User: A tyrosine on one strand of a bacterial (2Fe-2S)-binding protein lies amid several side chains of a nanobody designed against it.

The target sequence is MSWEAICLVSALPVNELQEFMTSDGALVIVMHNALDEIKVYQGLCPHQRRSLADGYLGNNLLTCAAHMWQFDLQNGKGVNGTDCNLASYPTKIDGDQLMIDASAVEANSLW

The starting nanobody is QVQLQESGGGLVQAGGSLRLSCAASGGTSGFGLMGWFRQAPGKEREFVAASRSSDGSTYYADSVRGRFTISRDNAKNTVYLEMNSLKPEDTAVYYCAAVQVLARTGSVPIALLFWGQGTQVTVSS

Here is the predicted structure of the unmutated complex.
């Protein structure tokens, strides 16, 4: 396990997605929802090598800009005919630091 | 409220062509992404094609690439799907989908996804 700080929790607006990069250069997306839950997922679309930050967020649903693949950010699952799920990162909060463990997480991809 | 109205479906023989249209109304904001999905009986809804307004990019499912063409008329908020060389496997209800951008906050814009009611396409052998 290899915990690293990604950002300050106080810097995460509620109901917005923010993109960050891990120390190994992987893209991640962070969702701080209205229930004060923080979800961290892979930042590249599993279908193609495209940043999910180029997509659109509404009603906890992330729509990829290329093939309109849709992911429920409550659990990372693909919906509405999306054939893959987003890989999630283990998280913990240490003070105001949001920490993730990227050591065993491999982003899902079909490319 | 945004409403999507599809038209152009019908019955066609294999090898034939159809042109679907989807007009979006009821919104004042631009539509960042418009596209088509389809659902055959007993199957999950699947992506067909999309057109992104910001740069004009188009995207296709592998199963339709080279046979289907998506195009867009931004003045009419309308997206089209030209379907050529149709196969029985293309038989499905075709749904229009559109993304209306509401705000550009955070790294990812806030938007709503809308669906049309669907139009039946039947390709006979």
């Amino acid at each position: 396990m290899s915990w690293e700080a990604i950002c300050l929790v106080s810097a995460l607006p509620v109901n917005e997605l923010q993109e960050f990069m891990t120390s190994d250069g992987a893209l991640v997306i962070v969702m701080h929802n209205a229930l004060d839950e923080i979800k961290v997922y892979q930042g590249l679309c599993p279908h193609q090598r495209r940043s999910l930050a180029d997509g659109y967020l509404g009603n906890n649903l992330l729509t990829c800009a290329a093939h309109m693949w849709q992911f429920d950010l409550q659990n990372g699952k693909g919906v509405n005919g999306t054939d893959c799920n987003l890989a999630s990162y283990p998280t913990k909060i240490d003070g105001d630091q949001l920490m993730i463990d990227a050591s065993a997480v491999e982003a899902n991809s079909l490319w | 409220q945004v409403q999507l109205q599809e038209s152009g479906g019908g019955l066609v023989q294999a090898g034939g062509s159809l042109r679907l249209s989807c007009a979006a109304s009821g919104g004042t904001s631009g539509f960042g992404l418009m596209g088509w999905f389809r659902q055959a009986p007993g199957k999950e809804r699947e992506f067909v094609a999309a057109s992104r307004s910001s740069d004009g990019s188009t995207y296709y499912a592998d199963s339709v690439r080279g046979r289907f063409t998506i195009s867009r008329d931004n003045a009419k908020n309308t997206v089209y799907l030209e379907m050529n060389s149709l196969k029985p496997e293309d038989t499905a209800v075709y749904y229009c989908a559109a993304v209306q951008v509401l705000a550009r906050t955070g790294s990812v814009p806030i938007a709503l996804l809308f669906w049309g009611q669907g139009t039946q396409v039947t390709v006979s052998s």

How do they meet?

Advisor: That tyrosine is the target's Tyr56. The binder's CDR3 loop covers it and pairs backbones with target Leu17, Leu57 and Gly58, while CDR1, CDR2 and the framework meet target Ala65 through Met68. Numbering is sequential along each chain, without an antibody scheme. All structures and outcomes here are computed, so experiments might show something different.

User: What happens with R52S and G106H as a first step?

Advisor: Binder Arg52 in CDR2 sits near target Arg50, and Gly106 in CDR3 grazes target Glu16 through Gln18. The pair ranks better and is carried forward. Neither new residue holds a lasting contact, and the backbone bond to target Leu17 shifts from binder Ser107 to Val108. Relief of charge repulsion may help, though neither substitution is isolated.

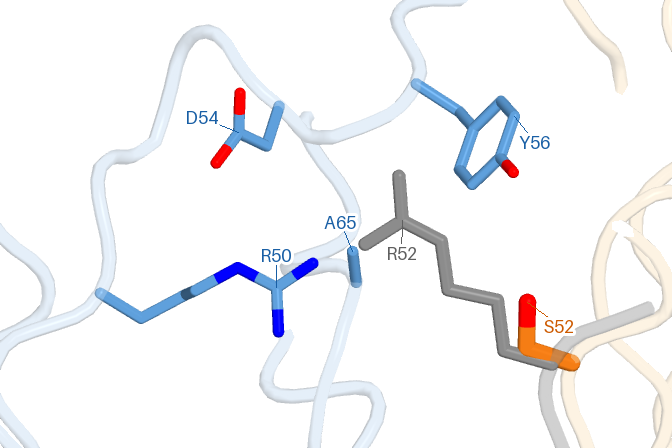
R52S near target Arg50 and Tyr56, with the old side chain gray, the new one orange and target residues blue. The close-ups each come from a single predicted structure, whose polar contacts are dashed; the description keeps to bonds found in a majority of the models.

User: What about L33R with Y59T?

Advisor: Leu33 in CDR1 rests against target Tyr56, Ala65 and Met68. Tyr59 in CDR2 hydrogen-bonds to target Arg50 and lies against Ala66 and His67. The result is a large predicted loss against the best design so far. No reliable complex emerges; perhaps arginine's charge suits the nonpolar patch poorly.

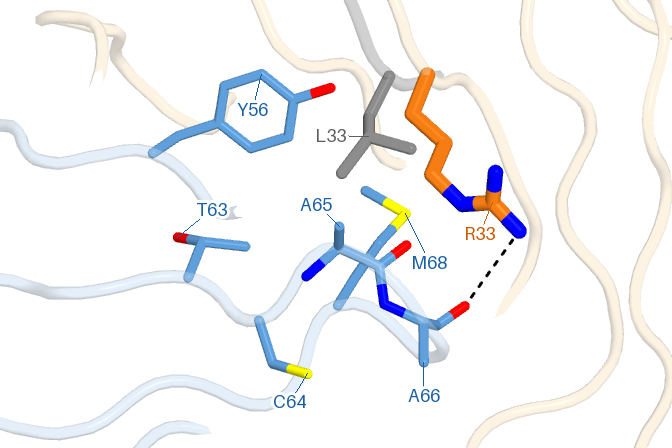
L33R beside target Tyr56, Ala65 and Met68.

User: And A50Q with Y59S?

Advisor: In CDR2, Ala50 touches target Met68, while Tyr59 spans target Arg50, Ala66 and His67. This step ranks worse. Gln50 hydrogen-bonds to the target backbone at Ala65, Ala66 and Met68, and Ser59 does so at Ala66. These bonds may not repay the cost of burying polar groups and losing a ring.

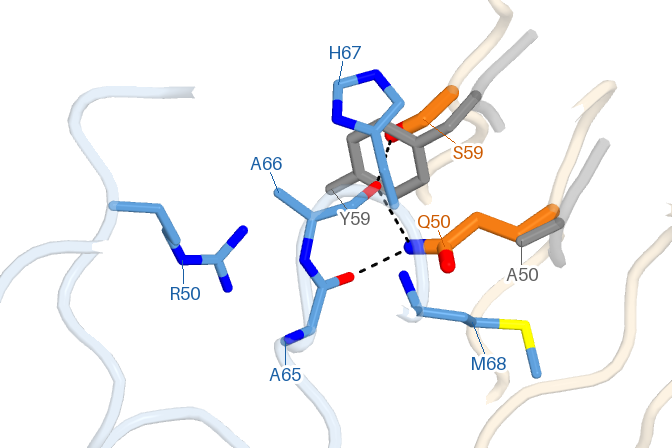
A50Q and Y59S with target Arg50 and Ala65 through Met68.

User: How do Y59F and V108M fare?

Advisor: Binder Tyr59 bonds to target Arg50; Val108 in CDR3 nestles among target Leu17, Ala53, Tyr56 and Leu57. The pair is predicted to diminish binding sharply. Phe59 keeps the ring contacts without the hydrogen bond, and Met108 reaches further, to target Gly55 and Leu62. A backbone bond to target Gly58 disappears, so methionine may be displacing the loop.

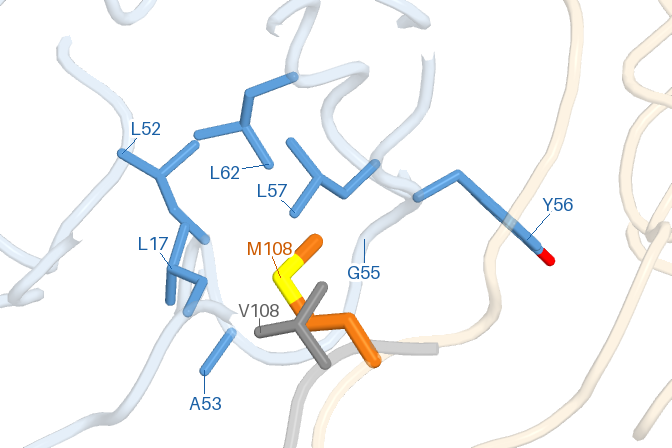
V108M among target Leu17, Ala53, Tyr56 and Leu62.

User: Suppose L33R comes with Y59V?

Advisor: Binder Leu33 touches target Tyr56, Ala65 and Met68, and binder Tyr59 covers neighboring Ala66 and His67. This version is far inferior by the score, with no dependable placement. Buried charge, the missing ring or both could be responsible.

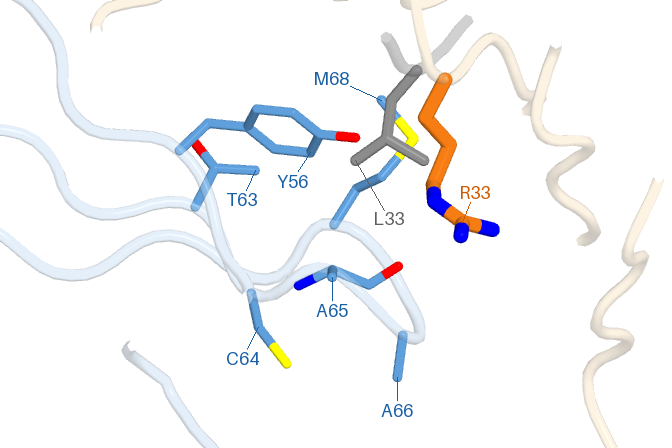
L33R with target Tyr56 and Thr63 through Ala66.

User: What do V99I and P109Q do?

Advisor: Both CDR3 residues lean on target Tyr56, and Pro109 also pairs with the backbone of target Leu57. The ranking is essentially unchanged, so neither is kept. Ile99 adds target Thr63 and Met68. Backbone bonds form to target Gly55 and Ala53 while those to Leu17 and Gly58 vanish, plausibly an even trade.

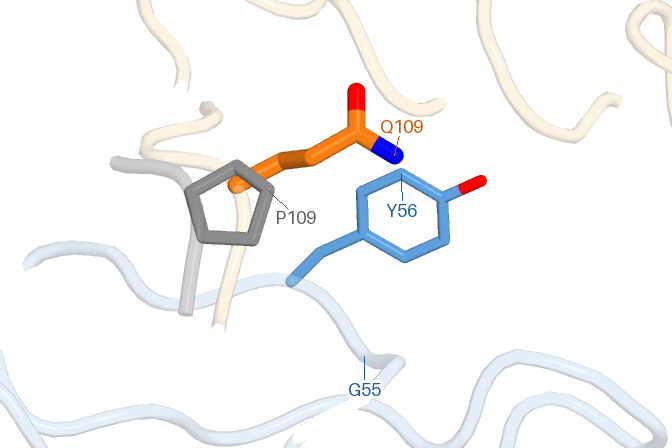
P109Q beside target Gly55 and Tyr56.

User: And G35D with I110M?

Advisor: Gly35 in CDR1 only brushes target Met68, and Ile110 in CDR3 skims target Asn15, Glu16 and Leu57. The predicted effect is strongly negative. The binding arrangement is uncertain, but an acid may be hard to accommodate where glycine takes so little room.

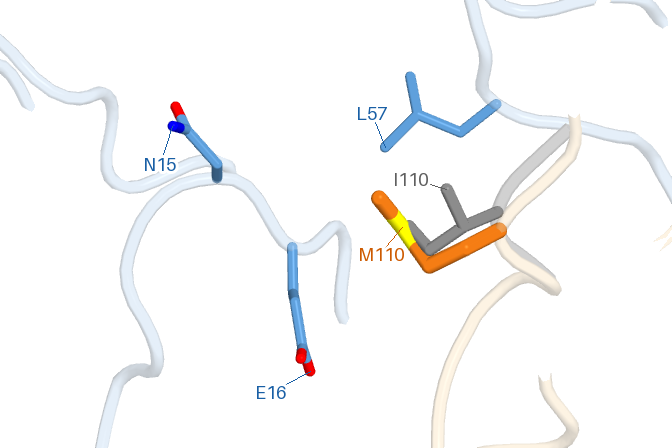
I110M near target Asn15, Glu16 and Leu57.

User: What comes of Y59D and V108I?

Advisor: Binder Tyr59 reaches target Arg50, Ala66 and His67, and binder Val108 occupies the hollow by target Leu17 and Tyr56. The design ranks far worse. Without a trustworthy structure, there is no evidence that aspartate pairs with target Arg50. Ring loss or crowding by isoleucine could explain the result.

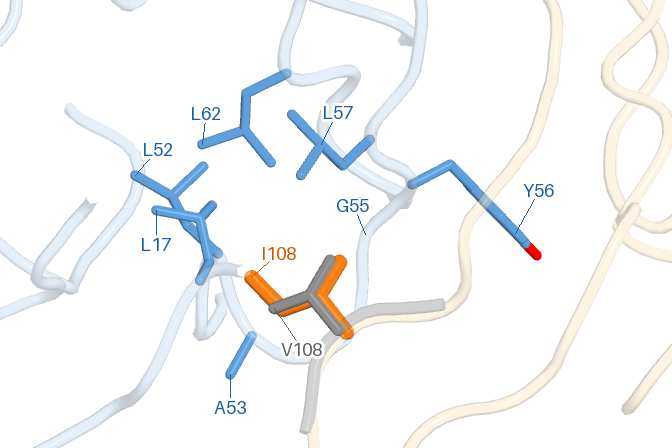
V108I among target Leu17, Ala53, Tyr56 and Leu57.

User: How about V99I with P109K?

Advisor: Binder Val99 and Pro109 both contact target Tyr56. The pair scores about level with the best design so far and is left behind. Ile99 again reaches target Thr63 and Met68. Lys109 retains proline's contacts and bonds to the target backbone at Asp54 and Gly55, but bonds to Leu17 and Gly58 are lost elsewhere. Position 109 seems tolerant, perhaps because its backbone does much of the work.

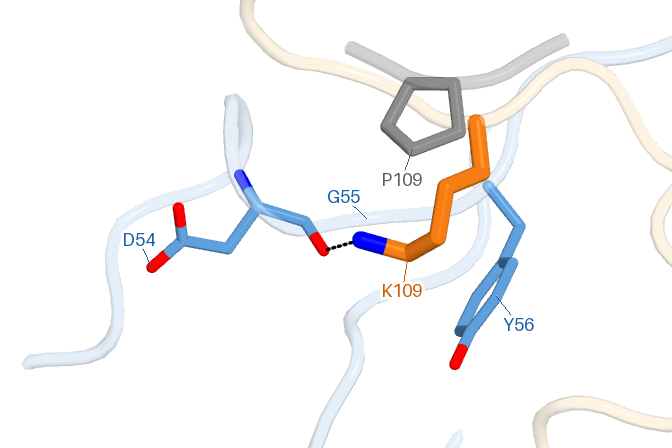
P109K beside target Asp54, Gly55 and Tyr56.

User: What about L33Y and S107G?

Advisor: Binder Leu33 meets target Tyr56, Ala65 and Met68; Ser107 in CDR3 bonds to the backbone of target Leu17 and touches Gln18. A large predicted loss follows. Tyr33 keeps leucine's partners and adds a bond to the Ala65 backbone, while Gly107 makes only faint contact. Contacts with target Gly58 and Leu61 disappear, suggesting that the bulkier ring shifts the binder.

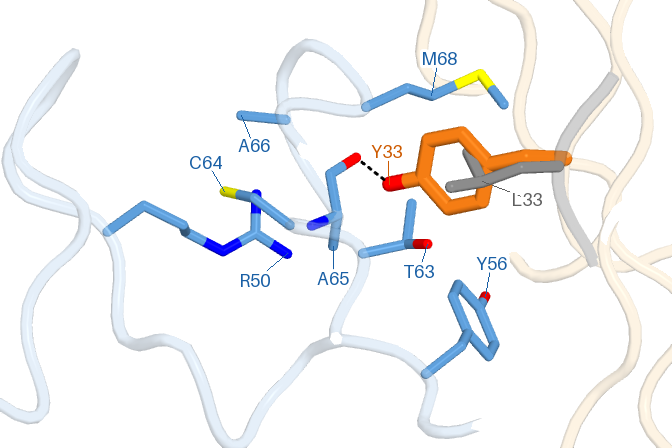
L33Y against target Tyr56, Ala65 and Met68.

User: And V99I with V108G?

Advisor: Both binder valines touch target Tyr56, and Val108 also meets target Leu17, Ala53 and Leu57. This step is predicted to diminish binding greatly, and the complex is poorly defined. Since V99I appears in two neutral steps, removing the side chain at 108 is the likelier cause.

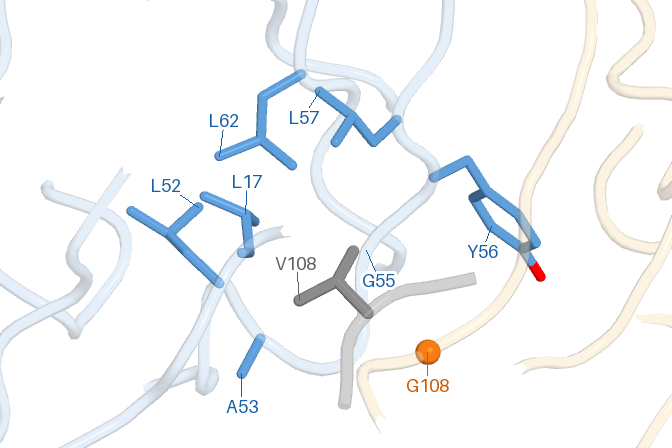
V108G among target Leu17, Ala53, Tyr56 and Leu57.

User: What happens with G30N, A98F and S107G?

Advisor: Gly30 in CDR1 and Ala98 in CDR3 have no persistent target partner, while binder Ser107 contacts target Leu17 and Gln18. The trio is superior by the score and joins the best design so far. Asn30 and Phe98 also lack steady partners, and Gly107 hardly reaches the target, so the contacts do not explain the gain. Its inclusion of S107G does point toward L33Y in the earlier loss, although the same Gly58 and Leu61 contacts vanish here and cannot alone account for that loss.

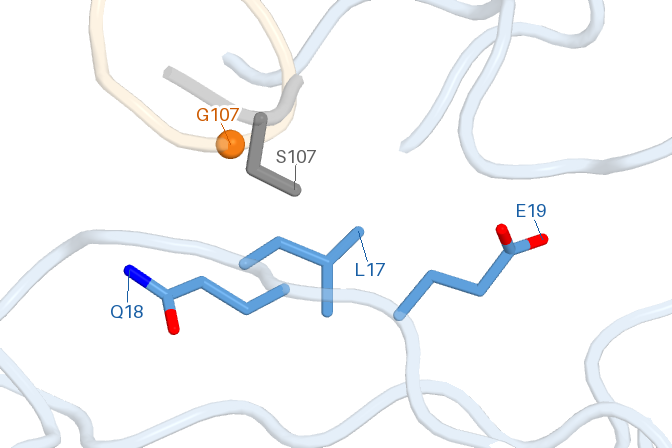
S107G near target Leu17, Gln18 and Glu19.

User: How do L33W, Y59S and L112S fare?

Advisor: Binder Leu33 and Tyr59 cover target Tyr56, Arg50 and Ala65 through Met68, and Leu112 in CDR3 grazes target Asn59. The combination ranks far worse. Trp33 retains only target Met68, Ser59 bonds only to the target's Ala66 backbone, and Ser112 has no stable partner. Thinner nonpolar packing is a likely reason.

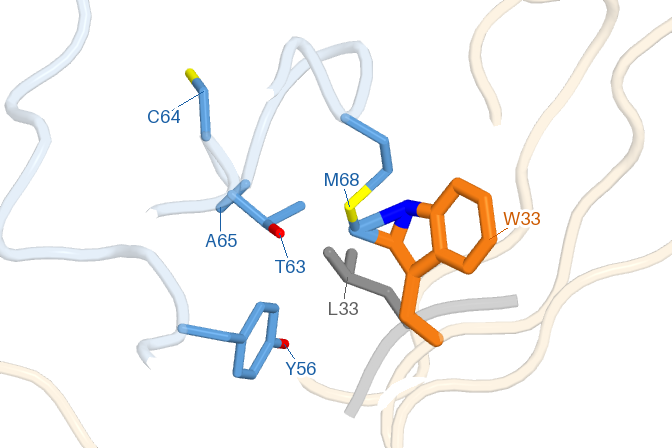
L33W with target Tyr56, Ala65 and Met68.

User: What about T105L with V108A?

Advisor: In CDR3, Thr105 rests on target Glu16, and Val108 sits among target Leu17, Ala53, Tyr56 and Leu57. The predicted effect is heavily negative. Leu105 still touches Glu16, but Ala108 packs against only Leu17 and Tyr56, and its backbone bond moves to Ala53. Alanine probably underfills the hollow, though T105L may contribute.

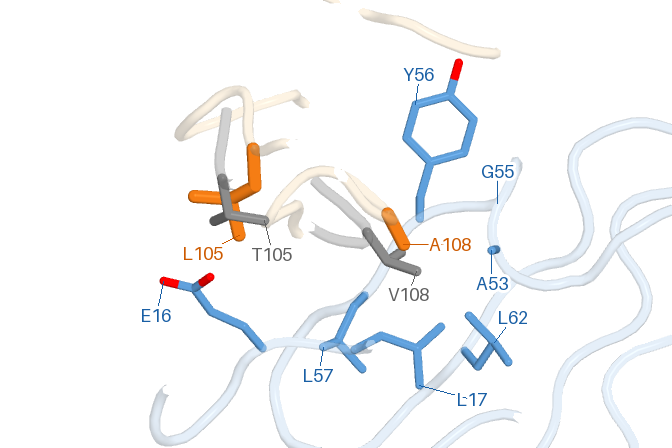
V108A and T105L with target Glu16, Leu17, Ala53 and Tyr56.

User: And Y59H with A111G?

Advisor: Binder Tyr59 contacts target Arg50, Ala66 and His67; Ala111 in CDR3 touches target Tyr56 and pairs with the Leu57 backbone. Together the substitutions are predicted to boost binding, and both are kept. His59 holds Ala66 and His67 without the Arg50 bond. Gly111 pairs with both Leu57 and Gly58, while binder Leu112 and Leu113 settle on target Gly58 and Leu61. Glycine may let the loop lie closer while histidine preserves ring packing, but their shares cannot be separated.

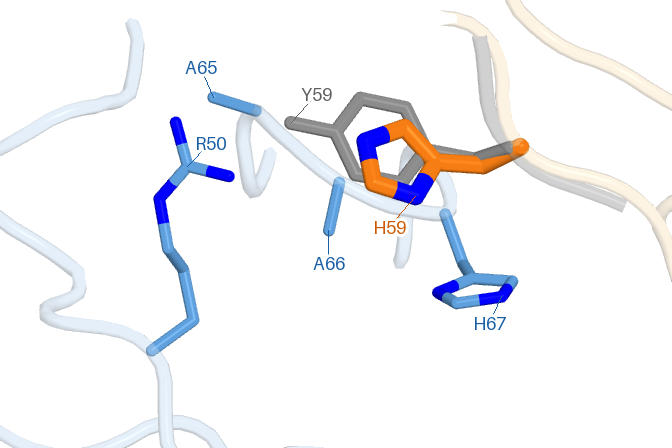
Y59H beside target Arg50, Ala66 and His67.

User: What do T105R and L112V do?

Advisor: Binder Thr105 touches target Glu16, and binder Leu112 now lies on target Gly58. The outcome is a steep predicted loss. Arg105 forms a salt bridge with Glu16, while Val112 loses its hold. An exposed charge pair may be worth less than the leucine's packing.

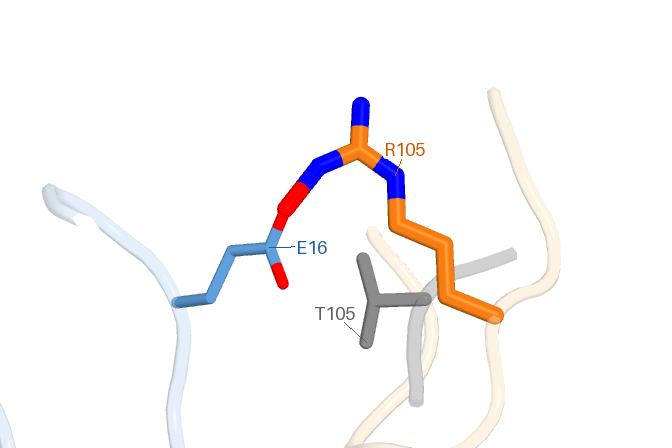
T105R beside target Glu16.

User: How about V101D, T105D and I110Y?

Advisor: In CDR3, Val101 contacts target Tyr56, Thr105 meets target Glu16, and Ile110 brushes target Asn15 and Leu57. This step is inferior by the score. Tyr110 gains target Leu57, Gly58 and a hydrogen bond to Asn59, but binder Leu112 loses its contact. Asp101 stays against Tyr56, where charge may be costly, and Asp105 leaves Glu16, possibly repelled.

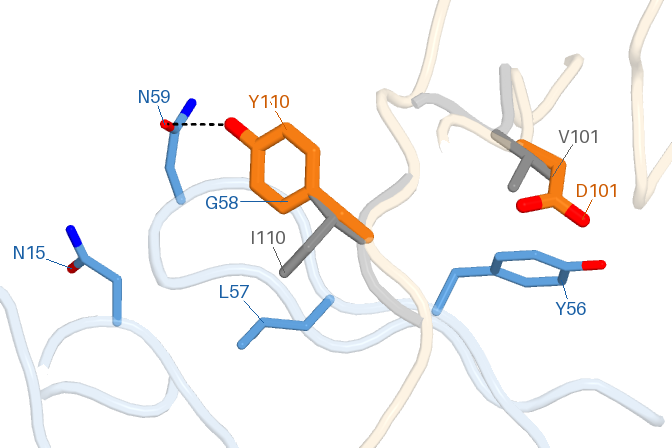
I110Y and V101D with target Tyr56 through Asn59.

User: And G35I with L112Y?

Advisor: Binder Gly35 lightly touches target Met68, and binder Leu112 covers target Gly58. The pair ranks far worse and yields no reliable arrangement. Either larger side chain could crowd the interface.

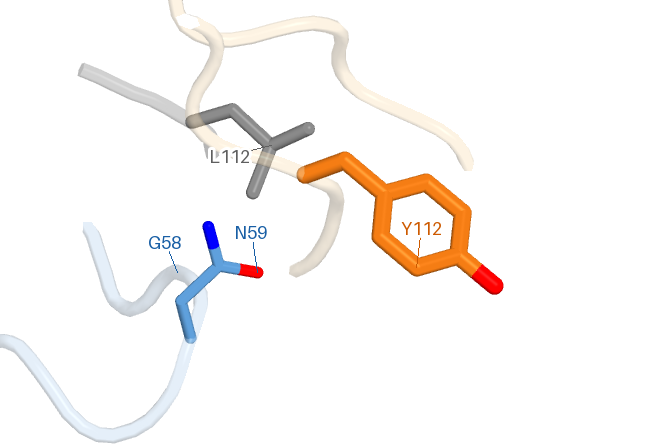
L112Y near target Gly58 and Asn59.

User: Which design is best overall?

Advisor: It carries R52S, G106H, G30N, A98F, S107G, Y59H and A111G, ranks far better than the start, and has a confidently predicted interface.

Its sequence is QVQLQESGGGLVQAGGSLRLSCAASGGTSNFGLMGWFRQAPGKEREFVAASSSSDGSTHYADSVRGRFTISRDNAKNTVYLEMNSLKPEDTAVYYCAFVQVLARTHGVPIGLLFWGQGTQVTVSS

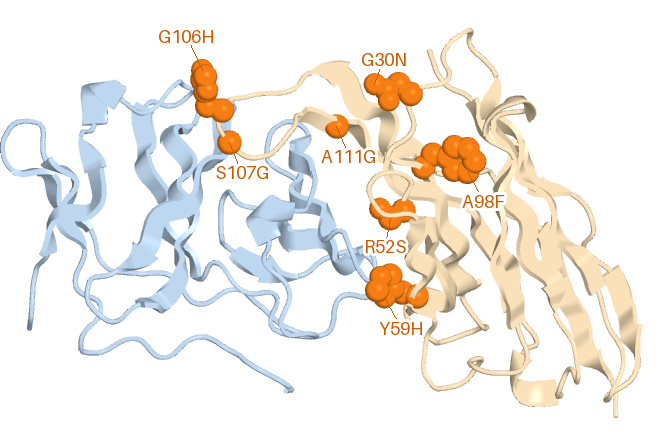
The final complex, with the target pale blue, the binder pale orange and side chains differing from the start as orange spheres.

User: What does this target want from a binder?

Advisor: The predictions favor nonpolar cover for target Tyr56, supplied by binder Leu33, Val99, Val101, Val108 and Pro109, and for target Met68, supplied by binder Leu33, Phe37 and Ala50. They also favor backbone pairing from binder positions 108, 109 and 111 to target Leu17, Leu57 and Gly58. Binder His59 offers a ring to target Ala66 and His67, while target Arg50 finds a salt bridge with binder Asp55 and no opposing arginine at 52.

Because substitutions come in groups, individual preferences remain inferences. Still, the predictions favor keeping binder leucines at 33 and 112, valine at 108 and glycine at 35. They disfavor charge or extra bulk at 33 and 35, resizing 108, losing the ring at 59, and giving up close packing for extra polar bonds.